The target is a papain-like peptidase C1A domain from a rosid plant, and the binder is a nanobody.

Target sequence: SNTQSSDYLAATISGYETIPSNDEEALLKAVSQQPVSTVIDGSGYVFKYYSGGVFDGECGTEMSHAVAIVGYGINEEGTKYWLVKNSWGESWGENGYMRIKRDVDAPEGMCGLARLAFYPLA

Starting nanobody: QVQLQESGGGLVQAGGSLRLSCVASGRTISRDLMVWFRQAPGKERKFVAAIFLELTIYAESVKGRFTISRDNAKNTVHLQMNSLKPEDTAVYYCHSLDIALNEGYWGKGTQVTVSS

Predicted starting complex, target first:
């Protein structure tokens, strides 16, 4: 619609595209096209000590740490996940990456990763 | 050195309004993720509202009552708080996240007390 186009253009003028909040389907479409930045609570012990597997634990509610969603997939057990690149080096997580459960009941996604998602314009 | 300074807190009766300000120095915040958090005594700090570029996001408990805004010319973020309730009583903190560097900065907080 015209209204949707005007809001979209305003966001693109600022140098970023934002994904509709609380919509993992829209997020999936965006991630299939390019990496997408999101903001999660990076202060929790579970996140800081993550070492592998598809994360489905508890997260805090702070929007304090930016990460990049660079892909998605399904593991051997059928669990859908987002592939997230963190900025804490290759010794954290799975060689610097984290798999976070995808398509959960909460609209904001696991760890709130679908609340604020965006990517820079080329 | 990056500093965030909150102001505008105080004592107000239920149903009243306050306007908080967070003035930043040491960096331009126009492209930062700016967030207001609050922490009640003995409780964990909780998300209240965020602004990134033109996108605003609110905690459900404050939606429709609080408004976050940014004045880039003054390097300032505001939180307009209307229809205040005793459960809004907390220290309110401003937080700036430089998304490119993934570096966060906290203000010192400002006390908001809502009496019945």
């Amino acid at each position: 619609s015209n209204t949707q186009s005007s809001d979209y253009l305003a966001a693109t003028i600022s140098g970023y595209e934002t994904i509709p909040s609380n919509d993992e389907e829209a997020l999936l479409k965006a991630v299939s096209q390019q990496p997408v930045s999101t903001v999660i609570d990076g202060s929790g012990y579970v996140f800081k000590y993550y070492s592998g597997g598809v994360f489905d634990g508890e997260c805090g509610t702070e929007m304090s740490h930016a990460v990049a969603i660079v892909g998605y997939g399904i593991n051997e057990e059928g669990t859908k996940y987002w592939l997230v690149k963190n900025s804490w080096g290759e010794s954290w997580g799975e060689n610097g990456y984290m798999r976070i459960k995808r398509d959960v009941d909460a609209p904001e996604g696991m760890c709130g990763l679908a609340r604020l998602a965006f990517y820079p314009l080329a | 050195q990056v500093q965030l300074q909150e102001s505008g807190g105080g004592l107000v009766q239920a149903g009243g309004s306050l306007r908080l300000s967070c003035v930043a120095s040491g960096r331009t915040i126009s492209r930062d993720l700016m967030v207001w958090f609050r922490q009640a005594p003995g409780k964990e700090r909780k998300f209240v509202a965020a602004i990134f570029l033109e996108l605003t996001i609110y905690a459900e408990s404050v939606k429709g009552r609080f408004t976050i805004s940014r004045d880039n010319a003054k390097n300032t973020v505001h939180l307009q708080m209307n229809s205040l309730k005793p459960e809004d009583t907390a220290v309110y903190y401003c937080h700036s996240l430089d998304i490119a560097l993934n570096e966060g900065y906290w203000g010192k907080g400002t006390q908001v007390t809502v009496s019945s």

The site combines strand residues such as Tyr16, Val39 and Phe118 with loop stretches at Glu62–Met63 and Arg115–Leu116. The nanobody meets it with all three CDR loops and part of its framework. Numbering is sequential along each chain, not by an antibody scheme, and every swap is in the nanobody. All structures and outcomes here come from computation, with nothing measured at the bench. Each step is made on the current lead, initially the starting design, and compared with it.

In what direction, if any, would p.Ile57Leu move binding? Predicted binding stays put, and the lead is unchanged. In CDR2, isoleucine rests against target Arg115 and Leu116, while leucine keeps only Arg115. Framework Phe37 picks up target Met63, so similar hydrophobic contacts may simply be traded.

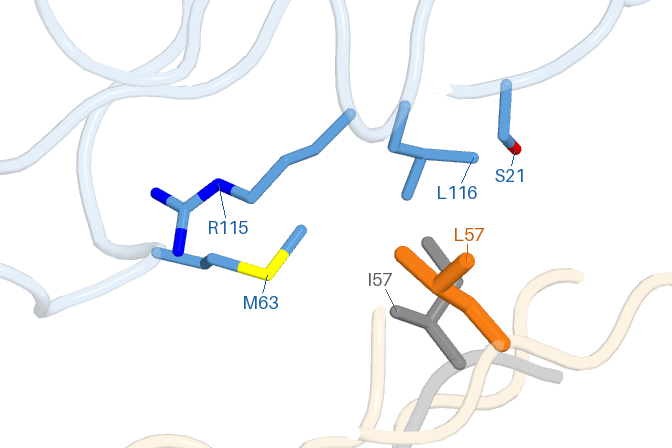
p.Ile57Leu near target Arg115 and Leu116, with the old side chain gray, the new one orange and target residues blue. In every panel, a dashed line is a polar contact in that particular model; the discussion ignores those that don't recur across predictions.

Suppose p.Leu53Gly + p.Ile57Leu + p.Glu103Val is introduced: what happens? Modelled binding holds level, so the lead stays. Glycine gives up Leu53's packing on target Ser14 and Tyr16 and only grazes Ile13. Leu57 keeps target Leu116, and CDR3 position 103 makes no steady contact either way. The side chain at CDR2 position 53 seems dispensable.

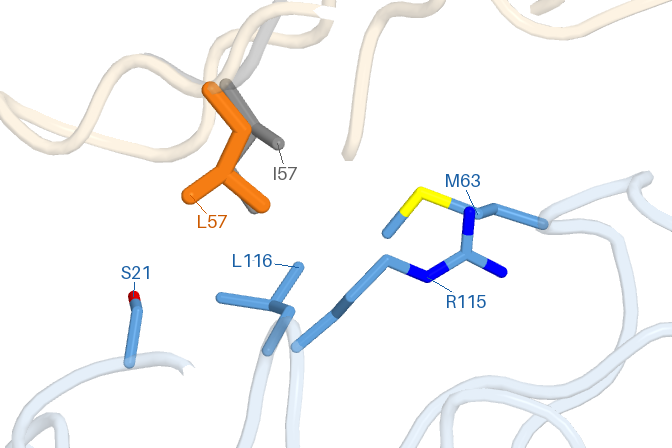
p.Ile57Leu beside target Arg115 and Leu116.

Should p.His95Glu be prioritized? No, predicted binding falls steeply and the swap is dropped. His95 in CDR3 only brushes target Met63 and Ser64, yet the variant has no reliable docking position. Such light contacts do not explain the loss, though a negative charge near target Glu62 may be unwelcome.

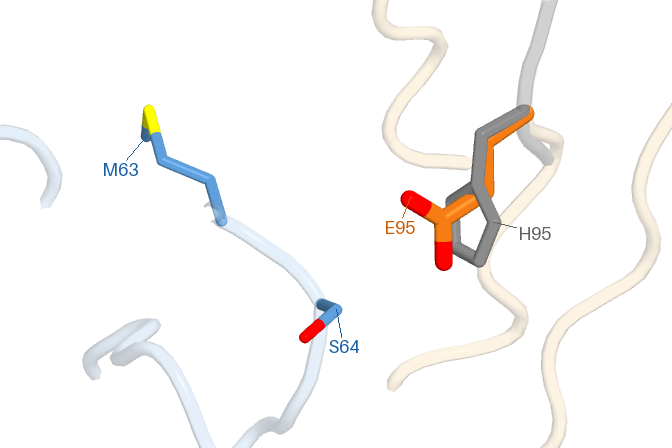
p.His95Glu, overlaid on the earlier pose, by target Met63 and Ser64.

What should p.Leu53Asn + p.Ile57Ala + p.Leu97Phe do to binding strength? It is expected to weaken it greatly, and is discarded. The old residues touch target Ser14 and Tyr16 (from 53), Arg115 and Leu116 (from 57), and Ser64 (from 97, in CDR3). The variant cannot be placed confidently, so no single swap can be blamed.

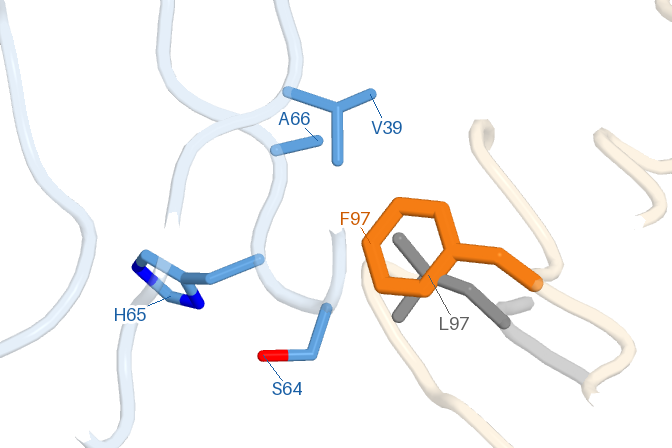
p.Leu97Phe among target Val39, Ser64, His65 and Ala66.

Can p.Arg31Trp + p.Leu55Tyr + p.His95Gln out-bind the current lead? No, it is predicted to fall short. CDR2's Tyr55 leaves target Leu116 to lie on Tyr16 and Thr18, hydrogen-bonding to the Tyr16 backbone. Trp31 in CDR1 finds no steady partner, and Gln95 touches as lightly as histidine. The nanobody shifts and its Phe52 also loses target Leu116, which may outweigh the new contacts.

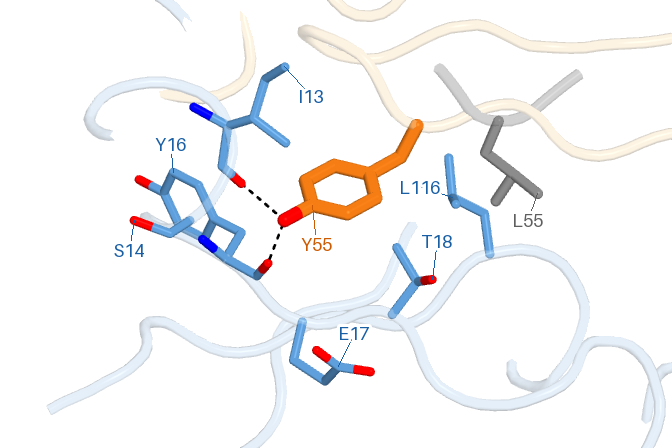
p.Leu55Tyr with target Tyr16, Thr18 and Leu116.

What is the binding outcome of p.Leu55Lys? A predicted improvement, which becomes the current lead. Lysine keeps leucine's contact with target Leu116, adds packing on Thr18, and hydrogen-bonds to Ser21 and the Ile19 backbone. Nanobody Ile99 also gains target Tyr16. Lysine probably suits this spot because its hydrocarbon stem can pack while its amine reaches polar partners.

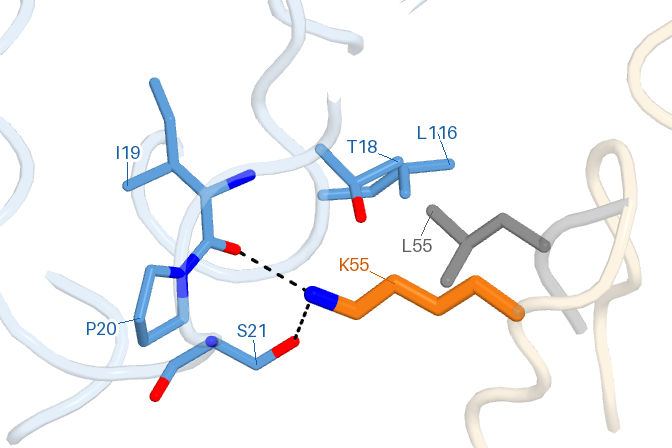
p.Leu55Lys with target Thr18, Ile19, Ser21 and Leu116.

Which way would p.Arg31Leu move binding? Neither way in the prediction, so the lead stands. Leucine settles on target Tyr16, where arginine has no steady contact, but framework Arg45 loses its salt bridge to target Glu62. The two effects may cancel.

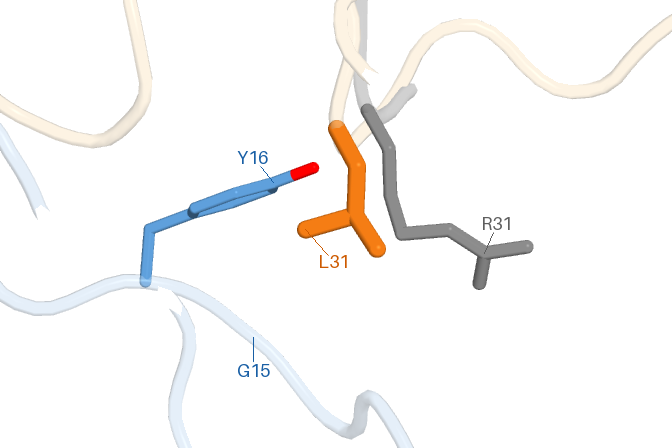
p.Arg31Leu near target Gly15 and Tyr16.

What happens with p.Leu33Phe + p.Ala50Asp + p.Ile57Asn? Computed binding decreases sharply, no dependable pose emerges, and the set is dropped. CDR1's Leu33 sits against target Val39 and Leu116, CDR2's Ala50 skims Met63, and Ile57 now only brushes Ser21 and Arg115. Extra bulk, charge or polarity could each disturb this largely hydrophobic patch.

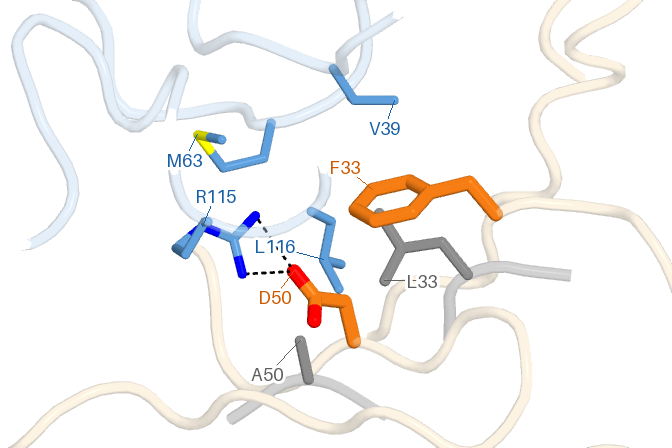
p.Leu33Phe + p.Ala50Asp near target Val39, Met63 and Leu116.

Does p.Lys55Tyr + p.Ile57Leu + p.Ile99Leu deserve priority? No, predicted binding falls and the lead remains. Tyrosine retains only target Thr18, losing Leu116 and both hydrogen bonds. In CDR3, Leu99 loses isoleucine's snug fit on target Tyr16 and Phe118. Leu57 engages target Arg115 and Leu116, apparently too little compensation. As with the earlier Tyr55, nanobody Phe52 lets go of target Leu116.

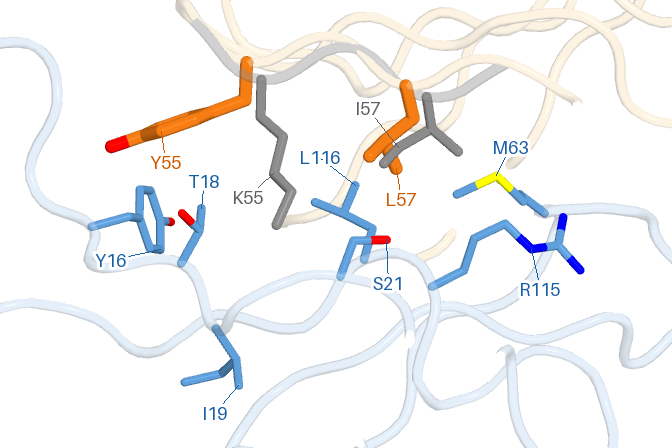
p.Lys55Tyr + p.Ile57Leu with target Thr18, Ser21, Arg115 and Leu116.

What would you expect of p.Arg31Leu + p.Ile99Val + p.Ala100Glu? Stronger predicted binding, and all three are carried forward. Leu31 again gains target Tyr16 while the Arg45 salt bridge disappears. Val99 keeps target Tyr16 and Phe118. Where alanine only grazes target Tyr16, CDR3's Glu100 hydrogen-bonds to it and lies against both it and Ile13. Since Leu31 alone ties, the CDR3 swaps probably contribute, though neither is isolated.

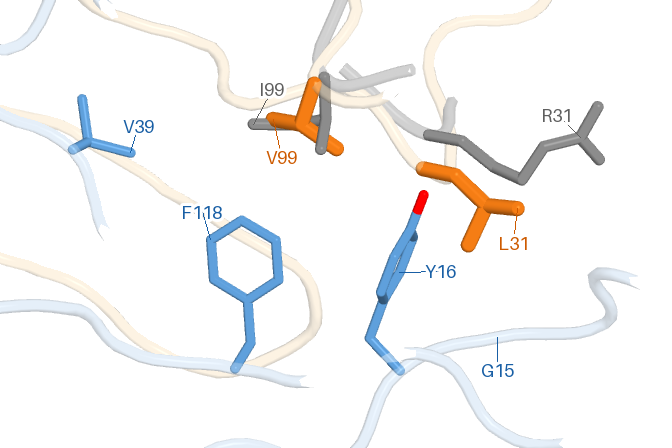
p.Ile99Val + p.Arg31Leu around target Tyr16 and Phe118.

Can p.Leu53His + p.Lys55Arg + p.Leu97Phe beat the current lead? No, its modelled binding falls far short. His53 keeps target Tyr16 and adds Ser14. Arg55 hydrogen-bonds to target Thr18, Ile19 and Ser21 but loses Leu116. Phe97 spreads from target Ser64 onto Val39, His65 and Ala66. These plentiful contacts do not explain the drop, although crowding by Phe97 is possible.

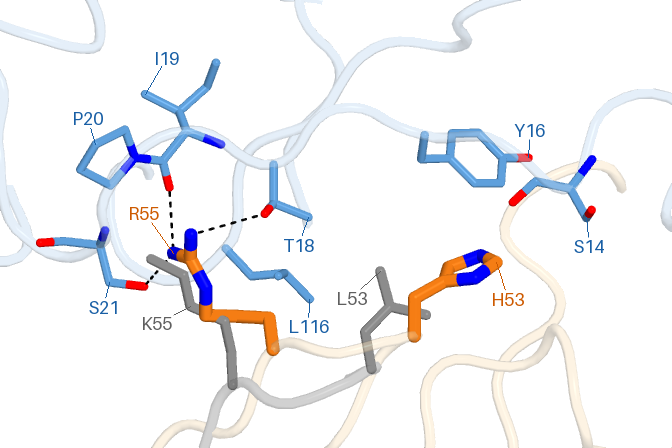
p.Lys55Arg + p.Leu53His with target Ser14, Tyr16, Thr18 and Ser21.

What is the outcome of p.Leu33Phe + p.Phe52Gly + p.Leu97Val? A large predicted reduction, with no trustworthy pose, so the lead holds. Glycine removes a CDR2 ring that touches target Tyr16, Thr18, Leu116 and Phe118, a plausible cause. However, position 33 also grows beside target Val39 and position 97 shrinks beside Ser64.

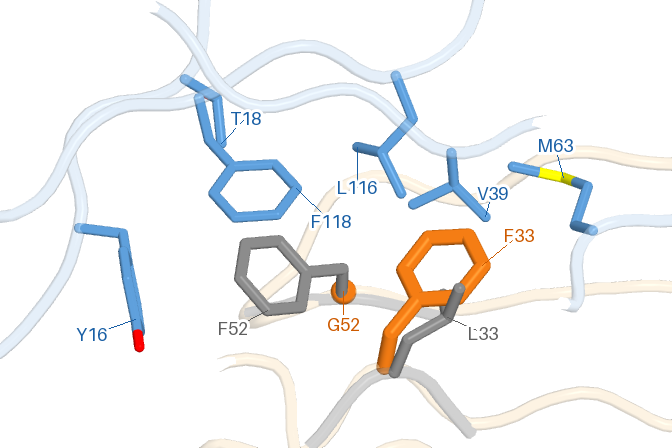
p.Leu33Phe + p.Phe52Gly, overlaid on the earlier pose, near target Tyr16, Val39, Leu116 and Phe118.

In what direction would p.Phe52Leu + p.Leu53Asp + p.Ile57Leu move binding? Upward in the prediction, making this the current lead. Leu52 gives up target Thr18 but keeps Tyr16, Leu116 and Phe118, so a ring appears unnecessary. Asp53 replaces packing on target Tyr16 with a hydrogen bond to its backbone, and Leu57 preserves contact with Met63, Arg115 and Leu116. The Arg45 salt bridge returns, while Lys55 loses its bond to target Ile19. The gain belongs to the set as a whole.

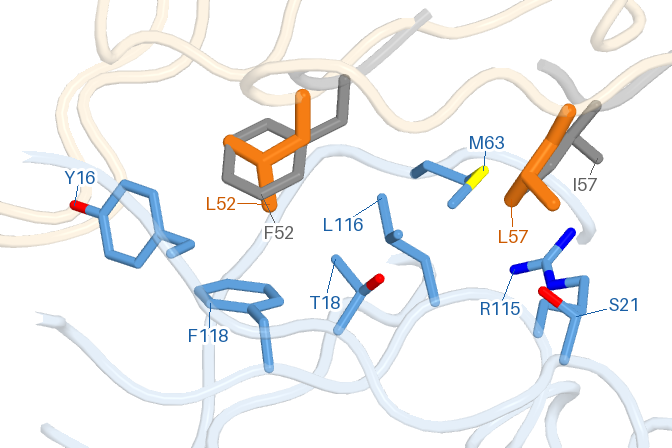
p.Phe52Leu + p.Ile57Leu with target Tyr16, Met63, Leu116 and Phe118.

Suppose p.Leu31Tyr + p.Asp53Pro + p.Lys55Glu goes in: what follows? Predicted binding decreases heavily, and none is kept. Tyr31 leaves target Ile13 and Tyr16 for Ala10. Proline cannot reproduce the Asp53 hydrogen bond, and Glu55 holds only target Thr18, losing Ser21 and Leu116. Nanobody Leu57 and Val99 also lose contacts, suggesting a general loosening around target Tyr16 and Leu116.

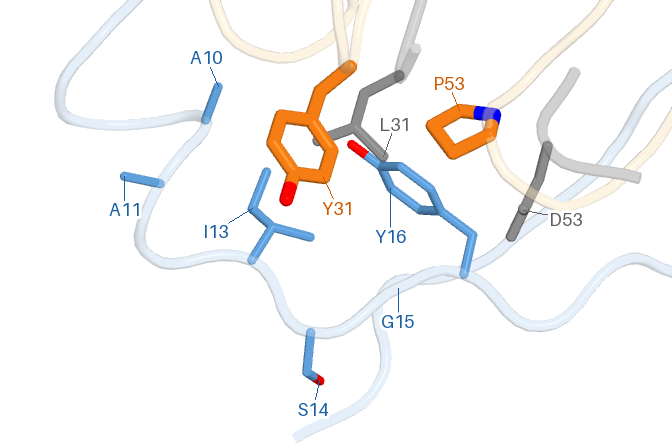
p.Leu31Tyr + p.Asp53Pro near target Ala10, Ile13 and Tyr16.

Should p.Asp53Tyr be prioritized? There is no particular reason: computed binding is about the same, and Asp53 stays. Tyrosine exchanges the backbone hydrogen bond for packing on target Gly15 and Tyr16, so either kind of contact seems to serve.

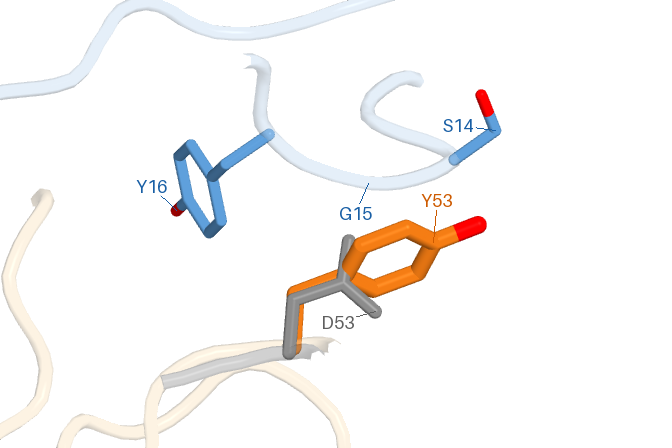
p.Asp53Tyr by target Ser14, Gly15 and Tyr16.

What might p.Leu52Ala + p.Lys55Gln + p.Leu97Tyr do to binding? It is predicted to weaken it severely, so the lead is retained. No convincing complex forms. Alanine may be too short to span target Tyr16, Leu116 and Phe118, glutamine lacks lysine's reach and charge, and tyrosine may crowd Leu97's place on target Ser64 and His65.

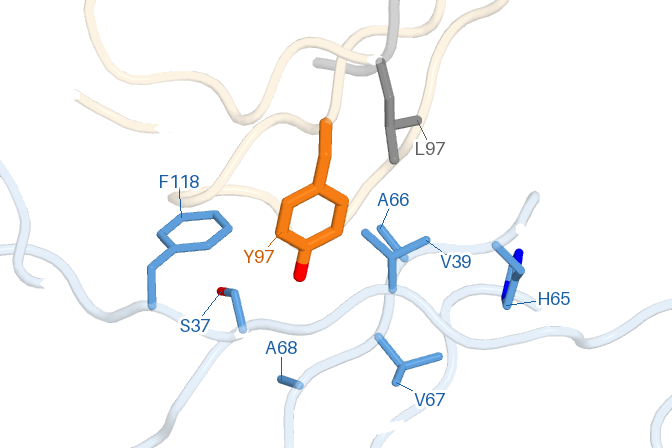
p.Leu97Tyr among target Val39, His65, Ala66 and Phe118.

Can p.Leu97Ile + p.Val99Ile + p.Asn102Asp out-bind the current lead? No, it is predicted to fall well behind. Ile97 keeps target Ser64 but loses His65, while Ile99 matches valine's contacts. CDR3's Asn102 hydrogen-bonds to target His65, Ser87 and the Ala66 backbone, whereas aspartate keeps only Ser87. Losing the amide's donor group is a likely cause, though it is not tested alone.

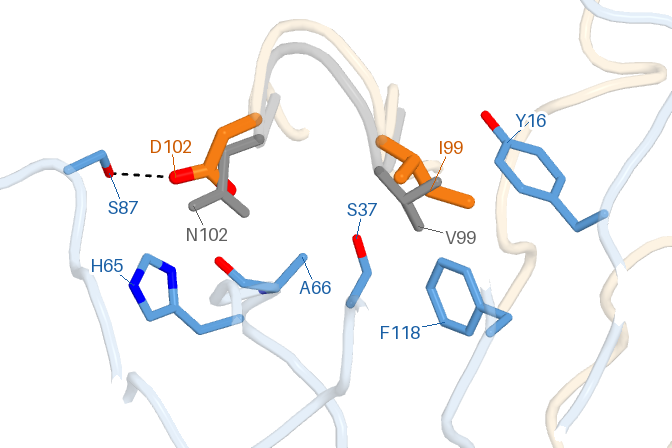
p.Asn102Asp + p.Val99Ile with target Tyr16, His65, Ala66, Ser87 and Phe118.

The best design carries p.Arg31Leu + p.Phe52Leu + p.Leu53Asp + p.Leu55Lys + p.Ile57Leu + p.Ile99Val + p.Ala100Glu. Its interface is modelled with confidence, and its predicted binding is far better than the start's.

Final nanobody: QVQLQESGGGLVQAGGSLRLSCVASGRTISLDLMVWFRQAPGKERKFVAAILDEKTLYAESVKGRFTISRDNAKNTVHLQMNSLKPEDTAVYYCHSLDVELNEGYWGKGTQVTVSS

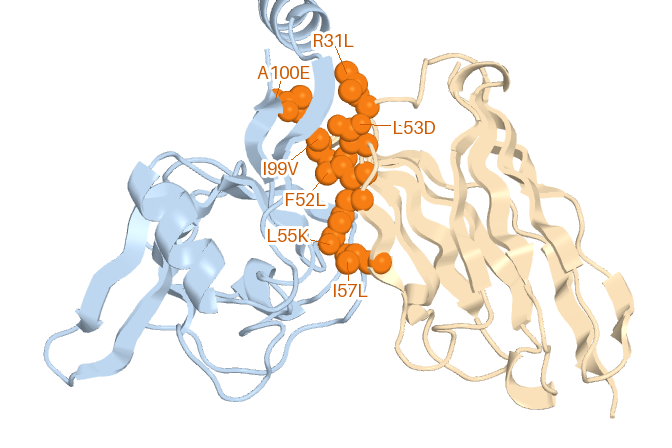
The final complex, target pale blue and nanobody pale orange, with changed side chains as orange spheres.

The predictions favor medium-sized hydrophobic side chains over target Tyr16, Val39, Met63, Leu116 and Phe118: leucine at nanobody positions 31, 33 and 52, leucine or isoleucine at 57, and valine or isoleucine at 99. Around these, they favor polar groups with matching partners: Lys55 reaching target Ser21 while touching Leu116, Glu100 bonding to Tyr16, and Asn102 bonding to His65, Ala66 and Ser87. Framework Phe37, Arg45 and Phe47 cover target Glu62 and Met63, while position 53 accepts varied side chains.

The clearest thing to avoid is glutamate at 95. The predictions also disfavor replacing Leu97, enlarging Leu33, cutting 52 down to alanine or glycine, putting tyrosine or glutamate at 55, and changing Asn102 to aspartate, although each of these appears only alongside other swaps.